User: The target is a nuclear transport factor 2 family protein from Actinomycetota.

Target sequence: MTTITTAAPDVSSLVQGIEGRDGRAVAAWYAPDATLTVVDRNHPPSQPQVFTGTAQIAALLTDVCSREMTHEVRDLVVTPDRLAFTEHCTYADGTKVLCGTVATLSHGLITQQTALQVWDE

Starting nanobody, numbered sequentially along the chain: QVQLVETGGGLVQAGGSLRLSCAASGNISRIKALGWFRQAPGKQRELVAAISDTDETEYADSVKGRFTISRDNTKGSVYLQMNSLKPEDTAVYYCAASEGKFFLFWGKYWGRGTQVTVSS

Predicted starting complex, target first:
């Protein structure tokens, strides 16, 4: 019996969307029923922030991409069904945010994502 | 350059109420959300309540049903009505402002804090 291995998707347009603050391009990577879970100091594991579906996720991405900051994607790992990377983000005043994300892919789209973030205070 | 000034703290007996106010001034056009955090001695600062410029709200589980956040549509002011206060609500309460609606990345704007003390 031959095992068929699908190739990992090309995520260059996702990276370009993140680094270019193009919320619509980033939103296009999410499946219609995707779930994005954010955990940080303000939203600990017992009270995470959860965005479900394209409307909520697009609203979040629009908000994040509207902020005056830069984003750099690093540590990218892509398999046929998983995606992980870090974002190194800097506000205009130099305040830094580090986000780590892992996600599940299905048919080239994100279906579940957990994002962890820390920032300078 | 945004300044945040809290008022309304004080000493209250358990079961009582207080109303906190925060006035934002300066270049507030980029502020999309205002909120309240608190820090008790020896504990981490925690989110209490937040409200966006489109009236979306968020509350810590420990205060739901007891605290209500509200804002003035045009003046950059936010209020926290605190009812049914408990000794565990004792903390310094800080007003905070964010350039985003969801408080995922805090902006850098914080007030100096106001003390709330709830006696048994």
């Amino acid at each position: 019996m031959t095992t068929i291995t699908t190739a990992a998707p090309d995520v260059s347009s996702l990276v370009q969307g993140i680094e270019g603050r193009d919320g619509r391009a980033v939103a296009a990577w999410y499946a219609p029923d995707a779930t994005l879970t954010v955990v940080d100091r303000n939203h600990p594991p017992s009270q995470p922030q959860v965005f479900t579906g394209t409307a909520q996720i697009a609203a979040l991405l629009t908000d994040v991409c509207s902020r005056e900051m830069t984003h750099e994607v690093r540590d990218l790992v892509v398999t046929p069904d998983r995606l992980a990377f870090t974002e190194h983000c800097t506000y205009a005043d130099g305040t830094k945010v580090l986000c780590g994300t892992v996600a599940t892919l299905s048919h080239g789209l994100i279906t579940q994502q957990t994002a962890l973030q820390v920032w300078d205070e | 350059q945004v300044q945040l000034v809290e008022t309304g703290g004080g000493l209250v007996q358990a079961g009582g109420s207080l109303r906190l106010s925060c006035a934002a001034s300066g270049n507030i056009s980029r502020i999309k959300a205002l909120g309240w955090f608190r820090q008790a001695p020896g504990k981490q600062r925690e989110l209490v309540a937040a409200i966006s410029d489109t009236d979306e709200t968020e509350y810590a589980d420990s205060v739901k049903g007891r605290f209500t956040i509200s804002r003035d549509n045009t003046k950059g002011s936010v209020y926290l009505q605190m009812n049914s206060l408990k000794p565990e609500d004792t903390a310094v309460y800080y007003c905070a402002a964010s350039e985003g609606k969801f408080f995922l990345f805090w902006g850098k704007y914080w007030g100096r804090g106001t003390q709330v003390t709830v006696s048994s």

Model: All structures and effects described here come from computation, not from experiment.

User: What does L104N do in the nanobody's CDR3?

Model: The modelled interface improves. Leu104 packs against the target's Val38 and Leu60 and makes a backbone hydrogen bond to Gln117, whereas Asn104 only grazes the target. Nearby, binder Phe102 and Phe103 gain backbone hydrogen bonds to target Asp63 and Gln49, so the benefit may lie in how the loop settles. This design becomes the template.

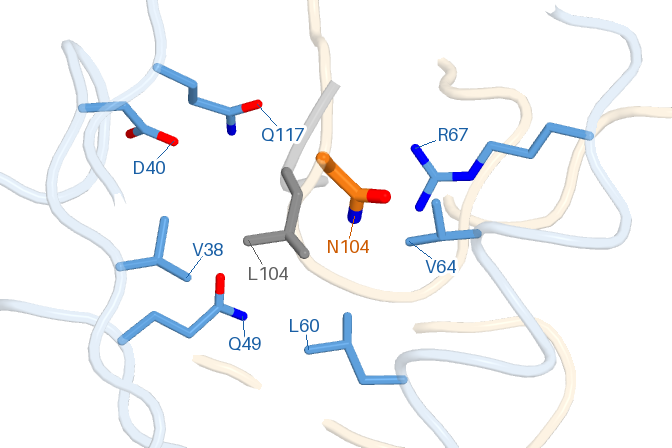
L104N near target Val38, Leu60 and Gln117, with the old side chain gray, the new one orange and target residues blue. In every panel, a dashed line is a polar contact in that particular model; a bond that most other predictions lack is treated as absent in the text.

User: What about R30S in CDR1?

Model: Predicted affinity is essentially unchanged. Arg30 forms a salt bridge with the target's Glu68, while Ser30 makes no lasting contact, so that charge pair appears dispensable. The template keeps Arg30.

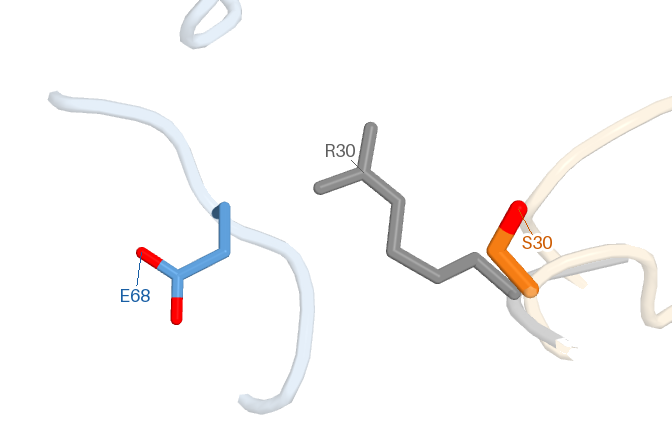
R30S beside target Glu68.

User: How does K32T/G100W fare, in CDR1 and CDR3?

Model: The modelled interface deteriorates sharply. In the template, Lys32 brushes the target's Ser66, and Gly100 lies close to its Asp63 and Arg67. The new design cannot be placed reliably. A bulky indole might crowd the loop, but the two effects cannot be separated.

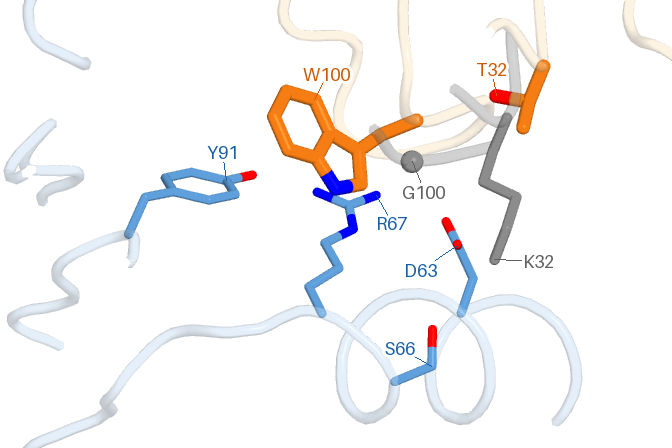
K32T/G100W with target Asp63, Ser66, Arg67 and Tyr91.

User: And G100E on its own?

Model: Predicted affinity decreases greatly, and no dependable binding position emerges. Glutamate could in principle pair with the target's Arg67, but it would also approach Asp63. The loop may simply need glycine's small size or backbone freedom.

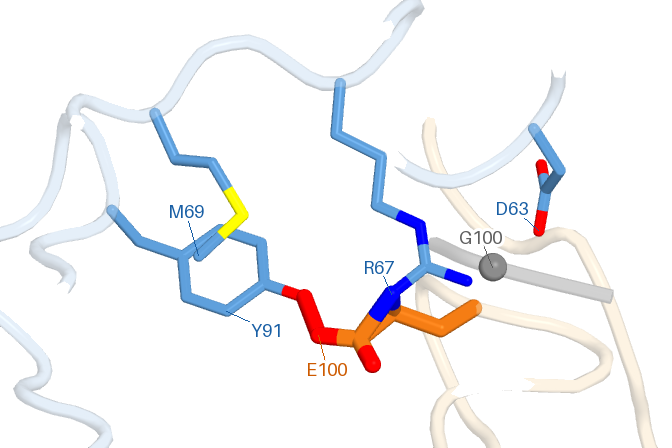
G100E near target Asp63, Arg67, Met69 and Tyr91.

User: What happens with F102L in CDR3?

Model: The modelled interface deteriorates. Phe102 rests against the target's Phe51, Ala59, Leu60 and Asp63, and its backbone hydrogen-bonds to Asp63 and Arg67. With leucine, the placement becomes uncertain, suggesting that this largely nonpolar patch favors a flat ring over a branched chain.

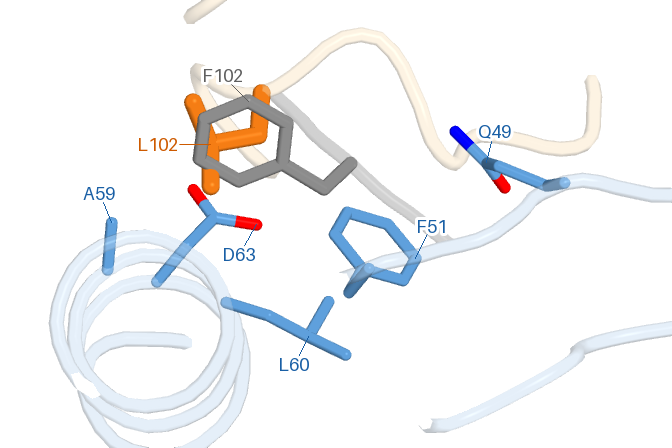
F102L among target Phe51, Ala59, Leu60 and Asp63.

User: What does F105T do, further along that loop?

Model: Predicted affinity increases. Phe105 packs on the target's Tyr91, Thr95 and Trp119. Thr105 instead hydrogen-bonds to Tyr91 and packs on Val97 and Trp119, a mixed role suited to its hydroxyl and methyl groups. Binder Phe103 also reaches target Cys99, and binder Trp106 gains a backbone hydrogen bond to Trp119. Thr105 joins Asn104 in the template.

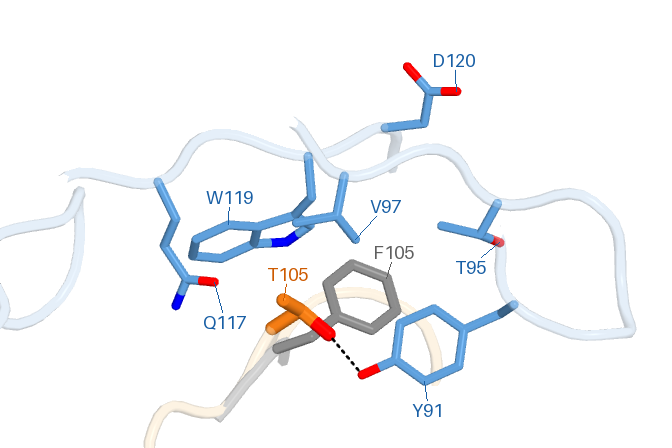
F105T beside target Tyr91, Thr95, Val97 and Trp119.

User: How does G100A compare with that template?

Model: It decreases predicted affinity. Alanine packs on the target's Arg67, which glycine only skims, but binder Phe103 loses its contact with target Cys99. Even a methyl group here seems to disturb the loop's fit.

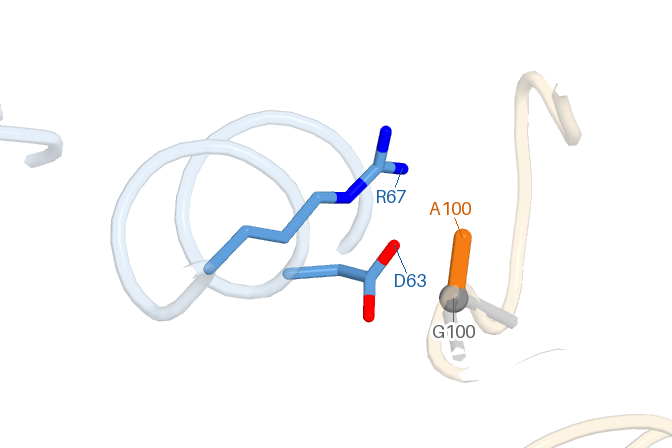
G100A next to target Asp63 and Arg67.

User: What about G100A/K101L?

Model: The modelled interface deteriorates severely. The template's Lys101 packs on the target's Asp63 and makes a backbone hydrogen bond to it, while the double replacement has no reliable placement. The loss exceeds that from G100A alone, so removing a positive charge near the aspartate probably adds to it.

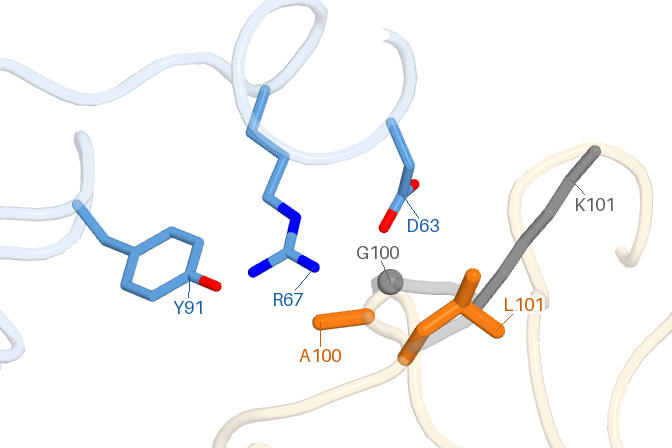
G100A/K101L with target Asp63, Arg67 and Tyr91.

User: What follows from F103I/T105S?

Model: A large decrease in predicted affinity, with no clear binding position. The template's Phe103 packs among the target's Val38, Leu60, Cys99 and Gln117, a space isoleucine may fill poorly. Serine keeps the hydroxyl of Thr105 but lacks a methyl to pack against target Val97 and Trp119. Either replacement could be responsible.

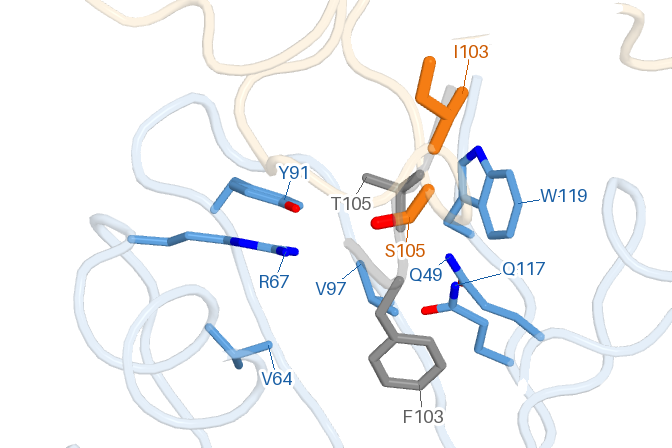
F103I/T105S laid onto the template's pose, near target Gln49, Tyr91, Val97, Gln117 and Trp119.

User: How is F102D predicted to behave?

Model: The modelled interface deteriorates greatly, and the nanobody cannot be positioned with confidence. Aspartate removes the ring that covers the target's Phe51, Ala59 and Leu60. It would also bring a negative charge near target Asp63, which may explain why it fares worse than leucine.

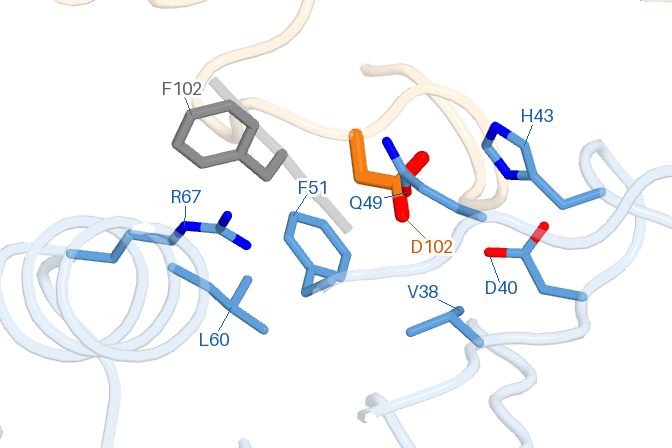
F102D laid onto the template's pose, near target Gln49, Phe51, Leu60 and Arg67.

User: And K101L/T105Q?

Model: Predicted affinity decreases steeply. Leu101 keeps lysine's contacts with the target's Asp63, and Gln105 retains Tyr91 and Val97 as partners while trading Trp119 for Gln117. Farther away, however, binder Glu58 loses target His43, binder Asp61 loses its backbone hydrogen bond to target Gln47, and binder Arg45 approaches the like-charged target Arg41. These distant changes may outweigh the local fit.

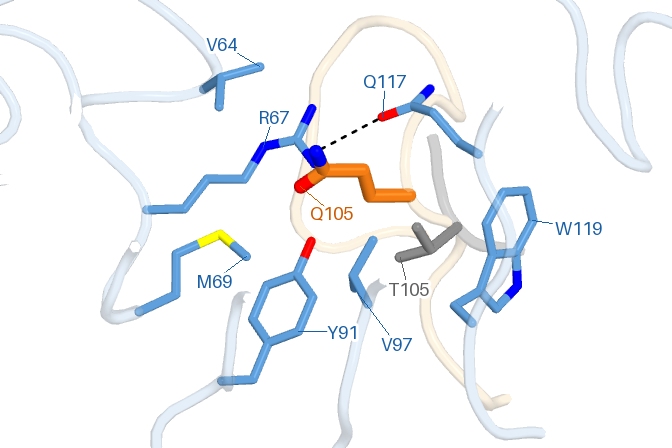
T105Q, one of the two replacements, among target Tyr91, Val97, Gln117 and Trp119.

User: What does E99D/F102W do in CDR3?

Model: The modelled interface deteriorates markedly. Binder residue 99 makes only glancing contact as either acid. Trp102 still packs on the target's Phe51, Leu60 and Asp63, but loses Ala59 and both of phenylalanine's backbone hydrogen bonds. Binder Trp106 also loses its bond to target Trp119. The larger ring may unseat the loop, though E99D could contribute.

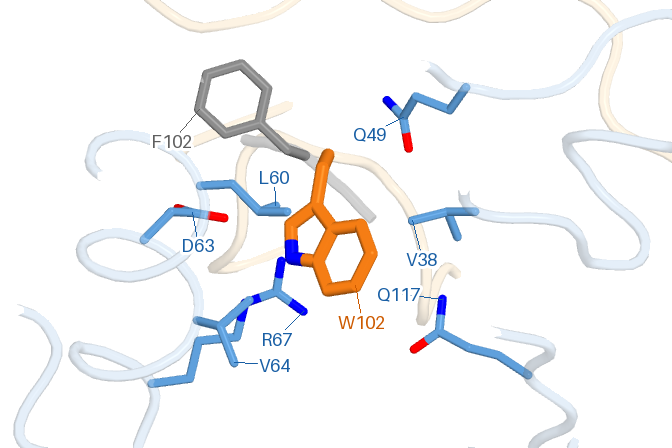
F102W, one of the two replacements, near target Leu60, Asp63 and Arg67.

User: Turning to CDR2, what about E58N?

Model: Predicted affinity decreases sharply. Glu58 hydrogen-bonds to the target's His43 and Gln49 and packs against the histidine, whereas the shorter, neutral asparagine hardly reaches His43. Binder Trp106 gains packing on target Asn42, but that does not compensate. Glutamate's length, charge or both seem to matter.

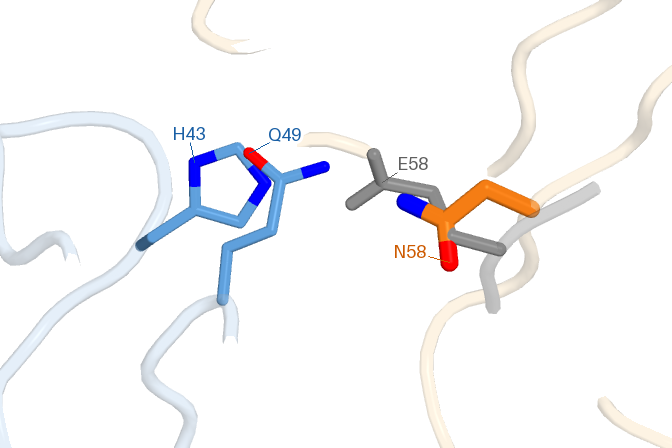
E58N facing target His43 and Gln49.

User: How does K108F fare in CDR3?

Model: The modelled interface deteriorates badly, leaving no trustworthy placement. Lys108 forms a salt bridge with the target's Asp93, which phenylalanine cannot make. Both the lost charge and the added bulk may count against it.

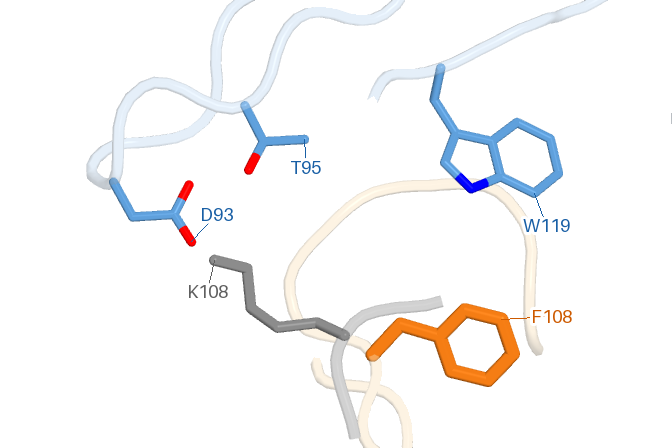
K108F laid onto the template's pose, near target Asp93, Thr95 and Trp119.

User: What is the effect of F102M/W106T?

Model: Predicted affinity decreases substantially. Met102 preserves most of phenylalanine's contacts but loses the target's Phe51. Thr106 only brushes target Asn42 and Trp119, without tryptophan's backbone hydrogen bond to the latter. The nanobody also shifts, and its Glu58 and Asp61 lose target His43 and Gln47. Neither replacement can be singled out.

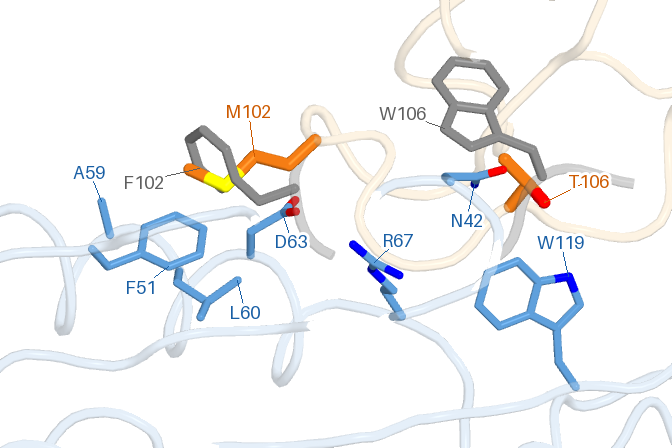
F102M/W106T with target Asn42, Phe51, Leu60, Asp63 and Trp119.

User: And T105L/K108Q?

Model: The modelled interface deteriorates. Leu105 gives up threonine's hydrogen bond to the target's Tyr91 and packs on Val64 and Arg67 instead, while Gln108 cannot keep the salt bridge to Asp93. As the nanobody moves, its Phe102 and Asn104 find new hydrogen bonds, but Asp61 loses one and Phe102 loses its former pair. On balance, the exchange appears unfavorable.

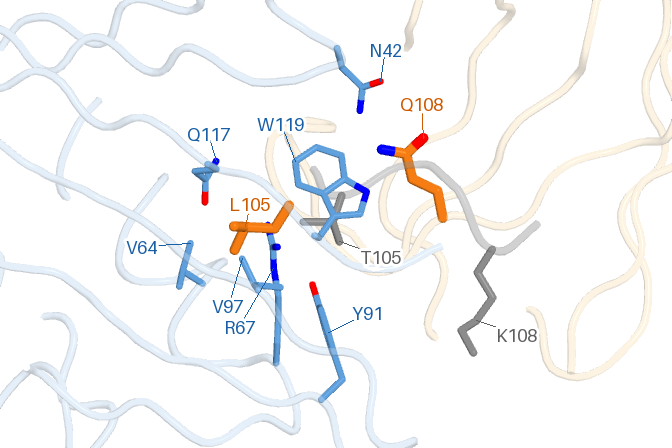
T105L/K108Q near target Val64, Arg67, Tyr91 and Trp119.

User: What does I31L/W106P do, in CDR1 and CDR3?

Model: Predicted affinity increases. Binder residue 31 has no steady target contact in either form. Pro106 exchanges tryptophan's backbone hydrogen bond to the target's Trp119 for packing on Tyr91, Thr95, Val97 and Trp119. Proline sits well against aromatic rings and may also stiffen the loop.

The nanobody shifts, so that its Asn104 hydrogen-bonds to target Gln49 and Arg67, and its Phe103 backbone to Asn42. In return, binder Phe102 loses its backbone bonds to Asp63 and Arg67, and binder Glu58 stops packing on His43. The contacts point to proline, but its effect is not isolated. Both replacements enter the template.

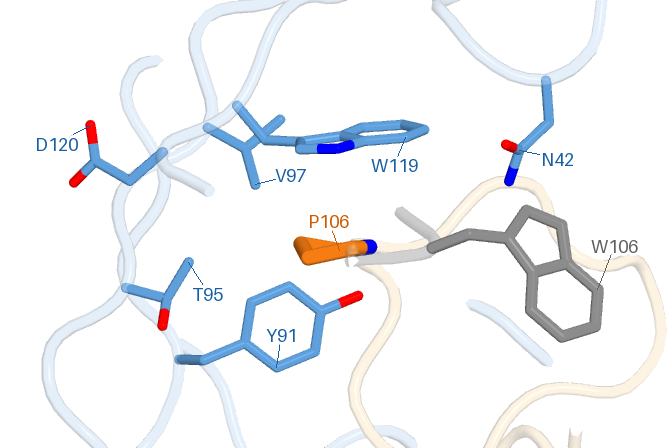
W106P, one of the two replacements, against target Tyr91, Thr95, Val97 and Trp119.

User: What about K101L alone on this template?

Model: The modelled interface deteriorates. Leu101 keeps both the packing and the backbone hydrogen bond with the target's Asp63, so the contacts do not explain the result. A lost electrostatic attraction is plausible and would fit both earlier designs containing K101L.

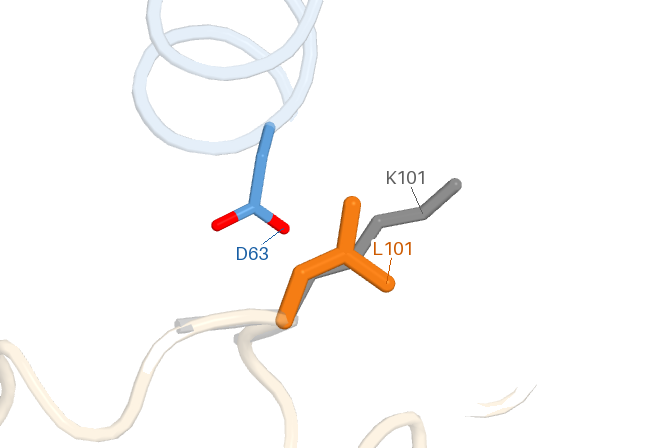
K101L beside target Asp63.

User: Which design is best overall?

Model: It is I31L/L104N/F105T/W106P, whose interface is confidently modelled and much improved over the start.

Its sequence is: QVQLVETGGGLVQAGGSLRLSCAASGNISRLKALGWFRQAPGKQRELVAAISDTDETEYADSVKGRFTISRDNTKGSVYLQMNSLKPEDTAVYYCAASEGKFFNTPGKYWGRGTQVTVSS

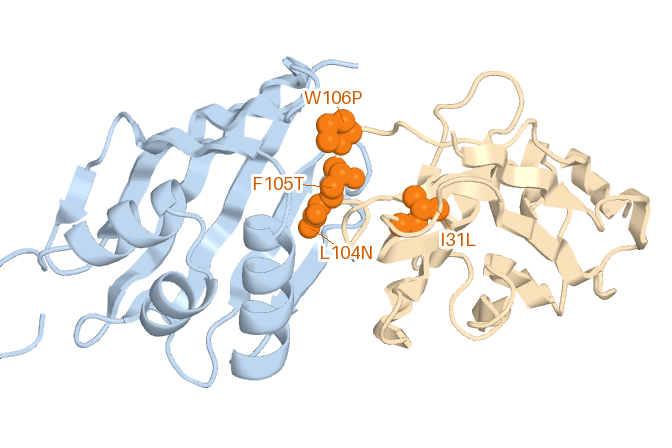
The final complex, with the target pale blue, the binder pale orange and side chains that differ from the start as orange spheres.

User: What does this target want from a binder?

Model: The predictions favor an interface carried mainly by CDR3, mixing nonpolar packing with hydrogen bonds. Binder Phe102 covers the target's Phe51, Ala59, Leu60 and Asp63, and Pro106 lies against Tyr91, Thr95, Val97 and Trp119. Between them, Phe103 bonds through its backbone to target Asn42, and polar Asn104 links target Gln49, Arg67 and Gln117. Threonine is the preferred residue tried at 105, although its direct contacts are no longer prominent in the final model.

They also favor binder Gly100, Lys101 beside target Asp63, and Glu58 reaching target His43. Lys108 seems worth keeping, though its salt bridge is not among the final contacts. Further support comes from binder Lys32, Phe37 and Asp61, which meet target Ser66, Asn42 and Gln47 respectively, while the charge at binder position 30 appears optional.

The models argue against adding a side chain at binder position 100, replacing the ring at 102, swapping glutamate for asparagine at 58, or putting hydrophobic residues in place of the lysines at 101 and 108.